The binder covers one face of a β-sheet in prophage pi2 protein 38 from Eubacteriales, together with a neighbouring loop and a short helical stretch. The strands present a mixture of aromatic, aliphatic and polar side chains, while the loop carries two histidines, a phenylalanine and several small hydroxyl-bearing residues.

The target sequence, which may be one domain of the protein, is: MTQIELCNQLKTIGYPVAYHHFTTSPDPPYIVYIRTTDDNISSDYKVHGKFKNYQVELYTVKKDLEAERKIEEILNTIDPEYKTFEEYIQSEQMYQVVYQIKVIERR

The starting design is a helical minibinder of 70 residues: SRVEEAGAEYRRLAAAGSRDARLYMEILEFLIRIGTPEAREVLREIAEELLQMNFPEYRHRIYRLLNRAR

Backbone model:
Amino acid sequence: MTQIELCNQLKTIGYPVAYHHFTTSPDPPYIVYIRTTDDNISSDYKVHGKFKNYQVELYTVKKDLEAERKIEEILNTIDPEYKTFEEYIQSEQMYQVVYQIKVIERR
Amino acid sequence: SRVEEAGAEYRRLAAAGSRDARLYMEILEFLIRIGTPEAREVLREIAEELLQMNFPEYRHRIYRLLNRAR
Repeated sequence: MTQIELCNQLKTIGYPVAYHHFTTSPDPPYIVYIRTTDDNISSDYKVHGKFKNYQVELYTVKKDLEAERKIEEILNTIDPEYKTFEEYIQSEQMYQVVYQIKVIERR
Repeated sequence: SRVEEAGAEYRRLAAAGSRDARLYMEILEFLIRIGTPEAREVLREIAEELLQMNFPEYRHRIYRLLNRAR
């Protein structure tokens, strides 16, 4: 799965999607995803070649279980062992739900 | 002042070469809560520097704070 293919799958949910950031943020819900280099946390010596780490970030004004479900259905087809954590960002008054996935990238 | 202390803490961490983006984000979050013109100016300066330091996992959040501090 390529970075473009990941973006296209996330876009099927129907929320705005951007890589890294939005220059002008849309109203939530929206999705930001980014390639990470978090090999130290996932630096199991059995790290498989061609795996790439991504972070997928969901932003919502209120806790939104339906939005989370839509993302998780996609991620279960990509990396069913994804890690997740959640933060309420007081300064933005938004929930951020973060999904950390490993993706097998084809050539 | 509290703003000067936040600026000093940023300079200390940056001079030490800290790559712990969470510490930098705490400083930005502190400054935006103060919200004074002085705090916003310091926030903009720090945020612009952080964008140059390449913390991809926080880039979107840094942009949001920078826009609010204009």

All structures and outcomes here are computed, not measured. Each trial mutates the parent, meaning the best design so far, and is judged against it. The starting design cannot be placed on the target with confidence.

Trial 1 introduces I32M/R59Q/R64Y/R68L, and one would expect this variant to bind more weakly than the parent. Three arginines in binder helix 4 become neutral, and an isoleucine in helix 2 becomes a more flexible methionine. Neither design docks reliably, so the loss cannot be traced to any contact.

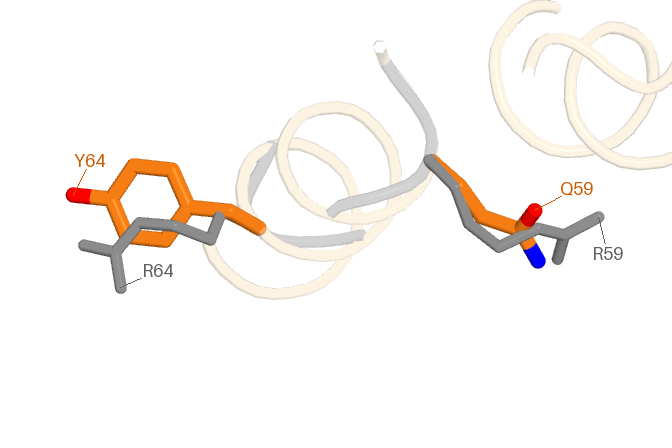
R64Y and R59Q, with the old binder laid onto the new pose, old side chains in gray and new ones in orange; target residues, blue in close-ups, are too distant to be drawn here. Dashes in these pictures mark polar contacts in a single prediction; some don't hold up in repeat predictions, and the text doesn't count them.

In trial 2, the E57D/R61M variant is predicted to be a weaker binder than the parent. It shortens an acidic side chain and replaces a basic one with methionine, both in helix 4. The placement stays uncertain and offers no explanation.

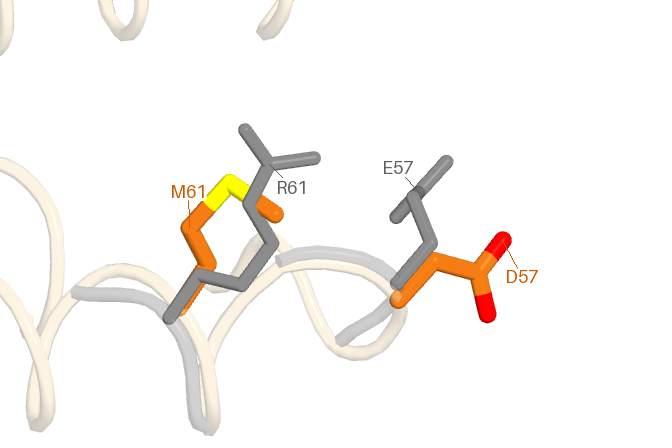
R61M and E57D, with the old binder laid onto the new pose and no target residue near enough to draw.

The E57D/Y63E/R64Y/R68T mutant of trial 3 looks like a step backward in the model. Helix 4 becomes considerably more negative and its tyrosine moves along by one position, but no defined interface emerges.

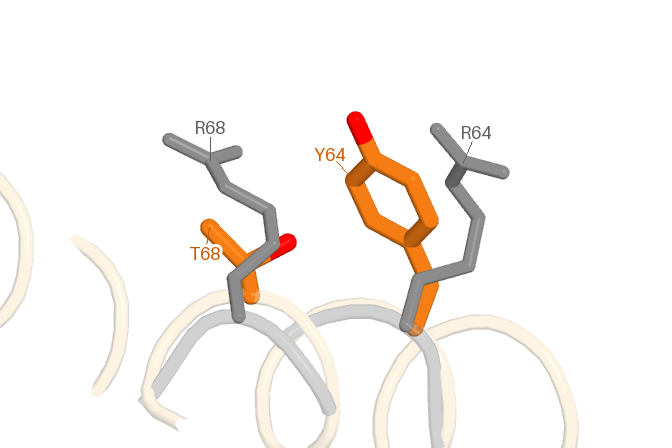
R64Y and R68T, with the old binder overlaid on the new pose and no target residue within drawing range.

Carrying N67R, the modelled complex in trial 4 appears less stable than the parent's. A long cationic side chain replaces a short amide near the end of helix 4, and on its own this does not settle the binder onto the target.

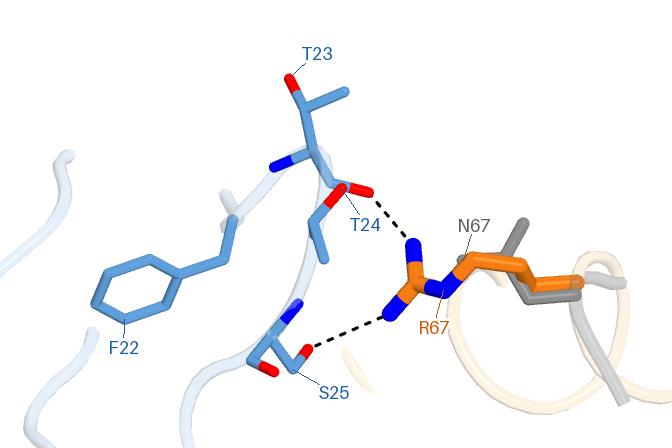
N67R with target Phe22, Thr23, Thr24 and Ser25.

Trial 5 tests R61Y, which would be expected to weaken binding relative to the parent. Tyrosine offers an aromatic ring in place of a positive charge in helix 4, but neither residue has a dependable partner in these models.

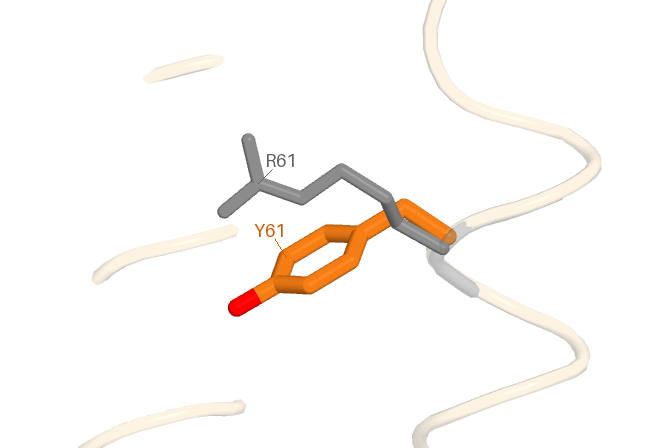
R61Y, with the old binder laid onto the new pose and no target residue close enough to show.

The H60S variant of trial 6 is computed to be a weaker binder than the parent. Serine can still hydrogen-bond but gives helix 4 much less packing surface than histidine. With both placements in doubt, this is only a possible reason.

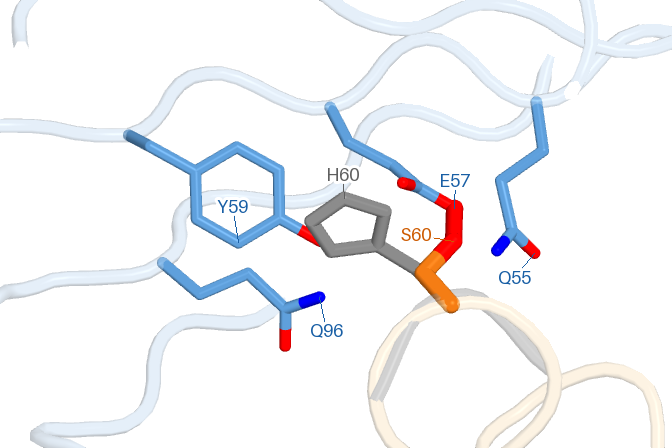
H60S, with the old binder laid onto the new pose, beside target Gln55, Glu57, Tyr59 and Gln96.

In trial 7, E29I looks like a setback for predicted binding. A branched hydrophobic side chain replaces a carboxylate in binder helix 2, and there are no trustworthy contacts by which to interpret the change.

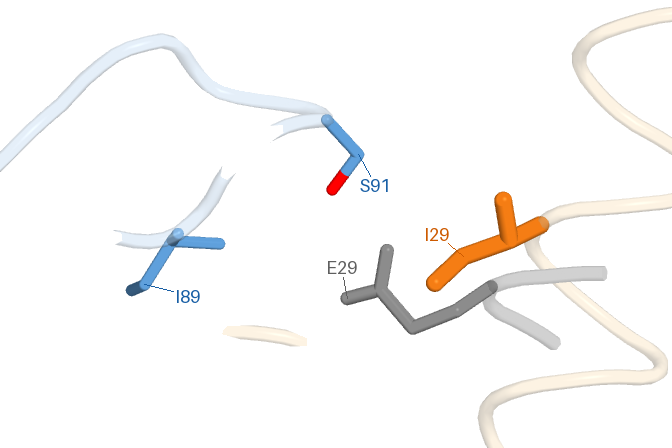
E29I with target Ile89 and Ser91.

With I32P, the predicted complex in trial 8 appears less stable than the parent's. Proline lacks the amide hydrogen used in helical hydrogen bonds and may distort helix 2. The binding mode remains unresolved, and the starting design is still the parent.

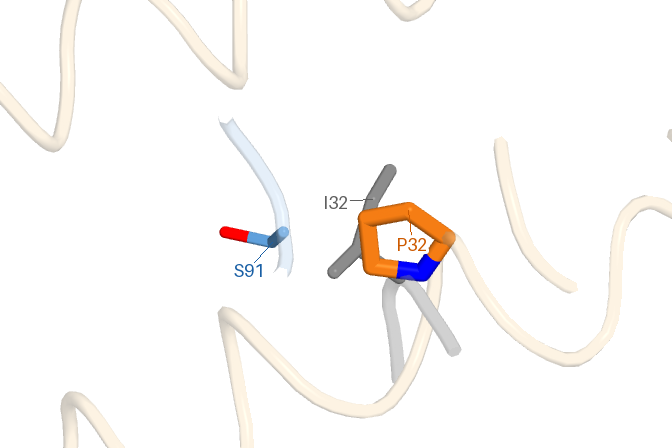
I32P with target Ser91.

Trial 9 combines E57L/N67R, and one would expect weaker binding than the parent's. Helix 4 trades an acid for a hydrophobic leucine and gains an arginine, yet the binder still finds no convincing position.

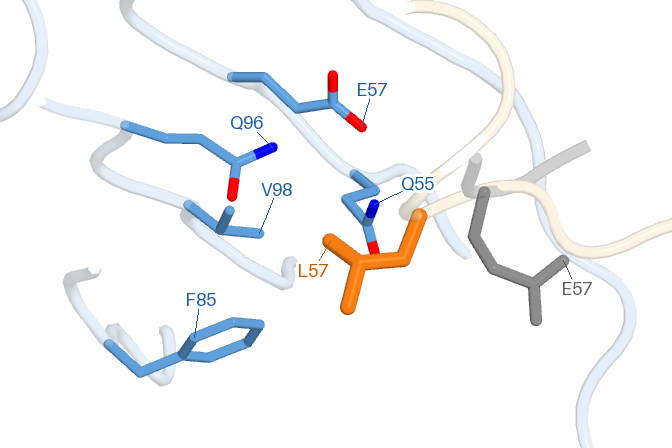
E57L with target Gln55, Glu57, Phe85, Gln96 and Val98.

The R59F/R61K/Y63I/R68A variant of trial 10 is modelled as a weaker binder than the parent. Helix 4 becomes less positive and more hydrophobic without acquiring a reliable interface, and the four effects cannot be separated.

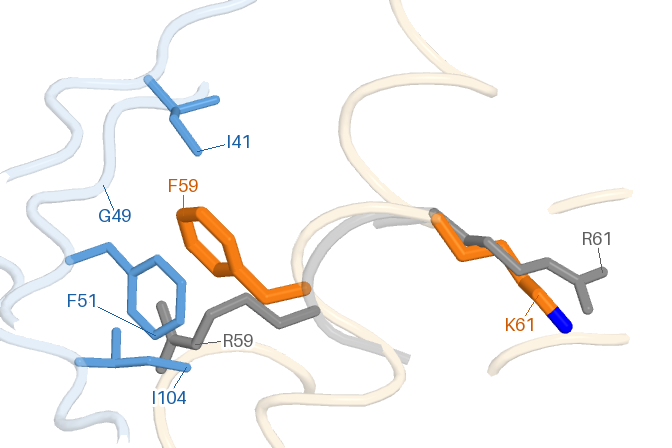
R59F and R61K, with the old binder laid onto the new pose, beside target Ile41, Gly49, Phe51 and Ile104.

In trial 11, the E57L/H60E mutant looks like a large improvement in predicted binding. The previously unplaced binder now docks through helix 4. Binder Leu57 rests against target Phe85, a suitable nonpolar partner on the sheet. Binder Glu60 hydrogen-bonds to the backbone of target Phe22 and to Ser25 and Tyr30, while packing against target Tyr30, Val32 and Tyr59. Glutamate plausibly suits this junction of loop and sheet because its carboxylate accepts hydrogen bonds while its methylene groups lie along nonpolar surface.

This trial does not divide the credit between the mutations, although trial 9 shows that Leu57 does not guarantee docking. Both are carried forward.

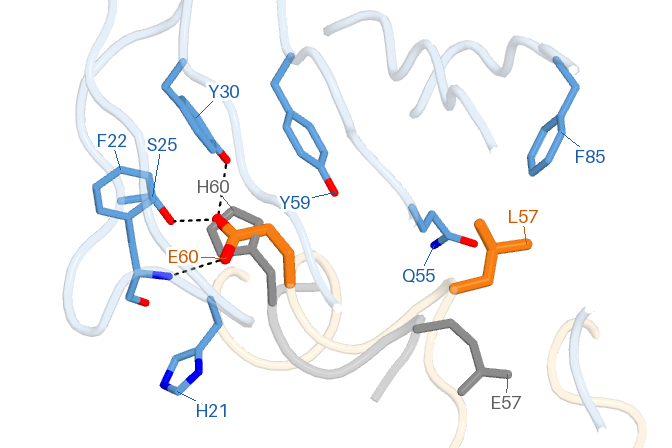
H60E and E57L with target His21, Phe22, Ser25, Tyr30, Gln55, Tyr59 and Phe85.

Carrying R59I, the modelled complex in trial 12 appears more stable than the new parent's. Binder Arg59 hydrogen-bonds to the backbone of target His20, packs against target His20 and Ile34, and forms a salt bridge with target Glu57. Isoleucine retains only the packing against His20. One helical turn away, however, binder Pro56 gains packing with target Ile34 and Thr36, and its backbone hydrogen-bonds to target Gln55. The shorter side chain may let this end of helix 4 sit closer to the sheet, outweighing the lost polar interactions. R59I joins the parent.

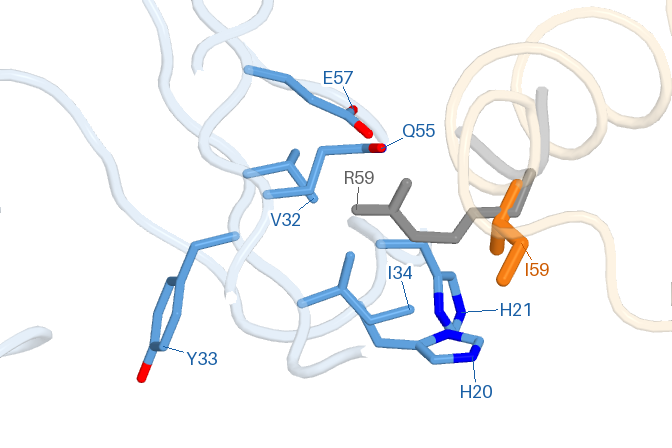
R59I with target His20, His21, Val32, Tyr33, Ile34, Gln55 and Glu57.

Trial 13 restores the original histidine with E60H, and one would expect this variant to bind more weakly than the parent. Binder His60 keeps all of glutamate's partners and adds packing against target His21 and Phe22. Elsewhere, binder Pro56 loses its backbone hydrogen bond to target Gln55, and binder Arg64 exchanges packing on target Ser25 for a hydrogen bond.

These contacts do not clearly explain the decline, although a carboxylate may accept stronger hydrogen bonds here, or the ring may shift the helix. Glu60 is retained as the preferred residue, even though the binder can dock without it when Leu57 and Ile59 are present.

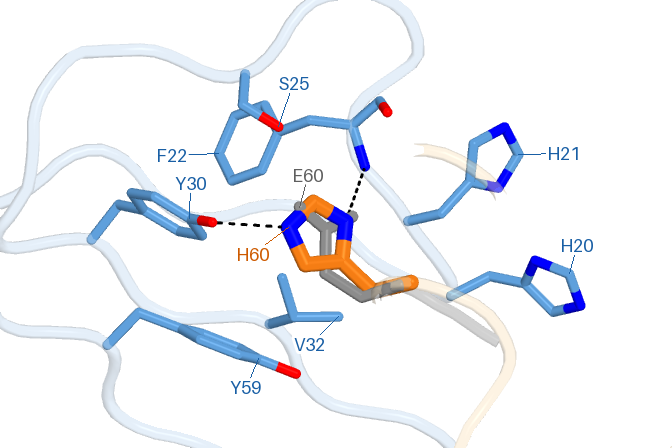
E60H with target His20, His21, Phe22, Ser25, Tyr30, Val32 and Tyr59.

The L65P variant of trial 14 is predicted to be a far weaker binder than the parent. Binder Leu65 only grazes target Ser91 and Glu92, yet with proline the binder no longer docks reliably. So marginal a contact is unlikely to account for this. More probably, proline disrupts helix 4, which presents most of the interacting side chains. Leu65 stays.

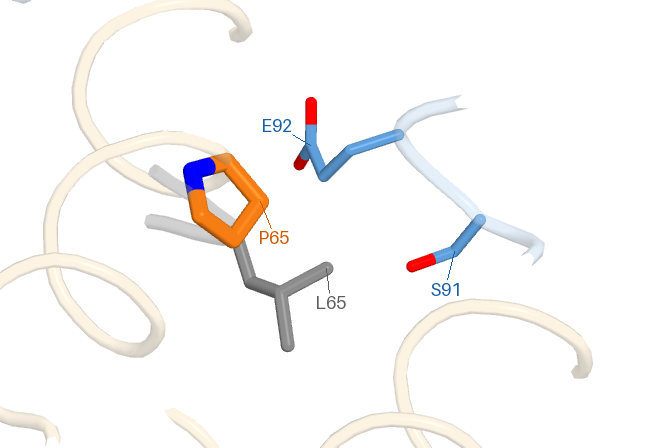
L65P with target Ser91 and Glu92.

In trial 15, the L57V/R61E mutant looks like a large step backward in the model. In the parent, binder Leu57 packs against target Phe85 and Val98, while binder Arg61 forms a salt bridge with target Glu87 and lies against Ile89. The variant has no dependable placement. Valine is shorter and less favorable in a helix, and glutamate would put a negative charge beside target Glu87. Either or both could be responsible, and neither is kept.

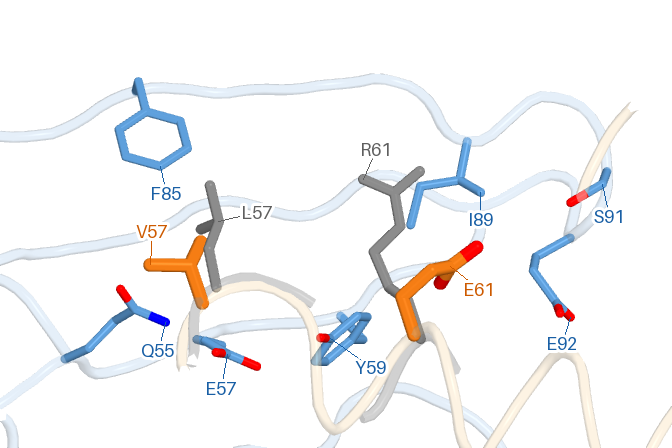
L57V and R61E, with the variant laid onto the earlier design's pose, beside target Gln55, Glu57, Tyr59, Phe85, Ile89, Ser91 and Glu92.

With R33E/L50V/L66M/N67R, the predicted complex in trial 16 appears more stable than the parent's. Binder Asn67 hydrogen-bonds to the backbone of target Thr23. Arg67 instead hydrogen-bonds to the backbone of target Phe22 and to Ser25, and lies along target Phe22, Thr24 and Ser25. Binder Glu33 in helix 2 just brushes target Ser91, whereas Arg33 has no persistent contact. Binder positions 50, in helix 3, and 66, in helix 4, have none before or after. Binder Arg61 also gains packing against target Tyr59. In exchange, binder Pro56 and Arg64 lose their packing on target Ile34 and Ser25, respectively, and binder Glu60 loses its hydrogen bond to Ser25.

Arginine's reach along the loop is a plausible contributor, but no variant isolates it on this parent. Since N67R fares worse alone in trial 4 and with E57L in trial 9, any benefit presumably depends on context, such as an already docked helix. All four mutations are kept.

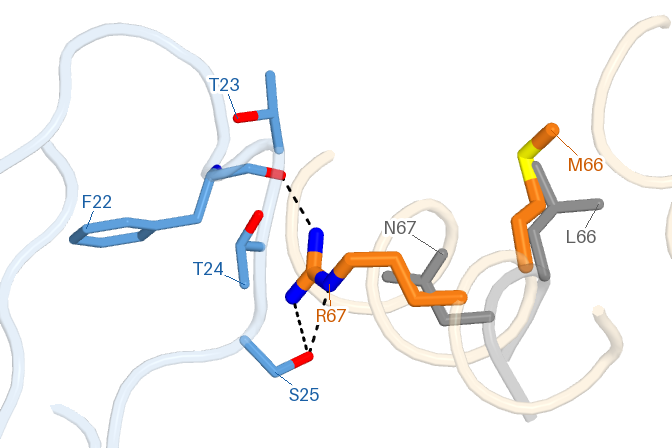
N67R and L66M with target Phe22, Thr23, Thr24 and Ser25.

The best design overall carries R33E/L50V/E57L/R59I/H60E/L66M/N67R. Its interface is modelled with confidence, and it is predicted to bind far better than the starting design.

Its sequence is: SRVEEAGAEYRRLAAAGSRDARLYMEILEFLIEIGTPEAREVLREIAEEVLQMNFPLYIERIYRLMRRAR

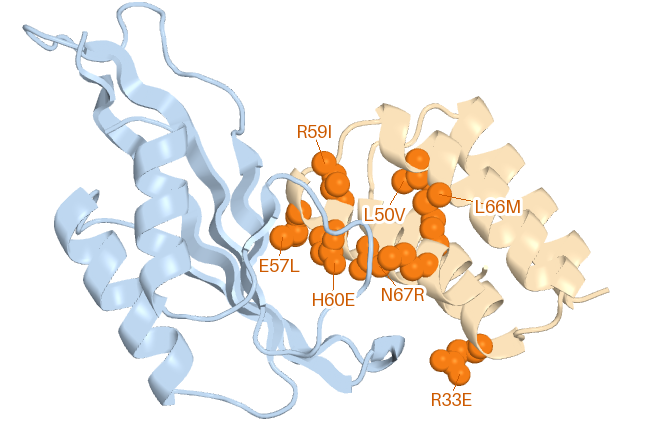
The whole final complex, with the target in pale blue, the binder in pale orange and side chains that differ from the start as orange spheres.

The predictions favor a binder that lays an unbroken helix 4 across the target's sheet and against its His20–Ser25 loop. Near the start of that helix they favor nonpolar side chains: Pro56 against target Thr36, with its backbone bonded to Gln55; Leu57 against target Phe85 and Val98, with its backbone bonded to Gln96; and Ile59, in preference to arginine, against target His20. At binder position 60 they favor glutamate over histidine, hydrogen-bonding to the target's Phe22 backbone and Tyr30 while packing on Tyr30, Val32 and Tyr59.

Further along, the favored design uses long basic side chains. Binder Arg61 pairs with target Glu87, binder Arg64 and Arg68 pair with target Glu92, and binder Arg67 follows the loop, where binder Tyr63 also meets target His21. From helix 2, binder Arg22 adds a salt bridge to target Glu87 and binder Glu29 a hydrogen bond to target Ser91. Among these positions, only 59 and 60 are tested singly on a docked parent, so the other preferences rest on modelled contacts and combined mutations. The predictions argue against proline in the middle of helix 4, and against combining a shorter side chain at binder position 57 with an acid at position 61, where it would face target Glu87.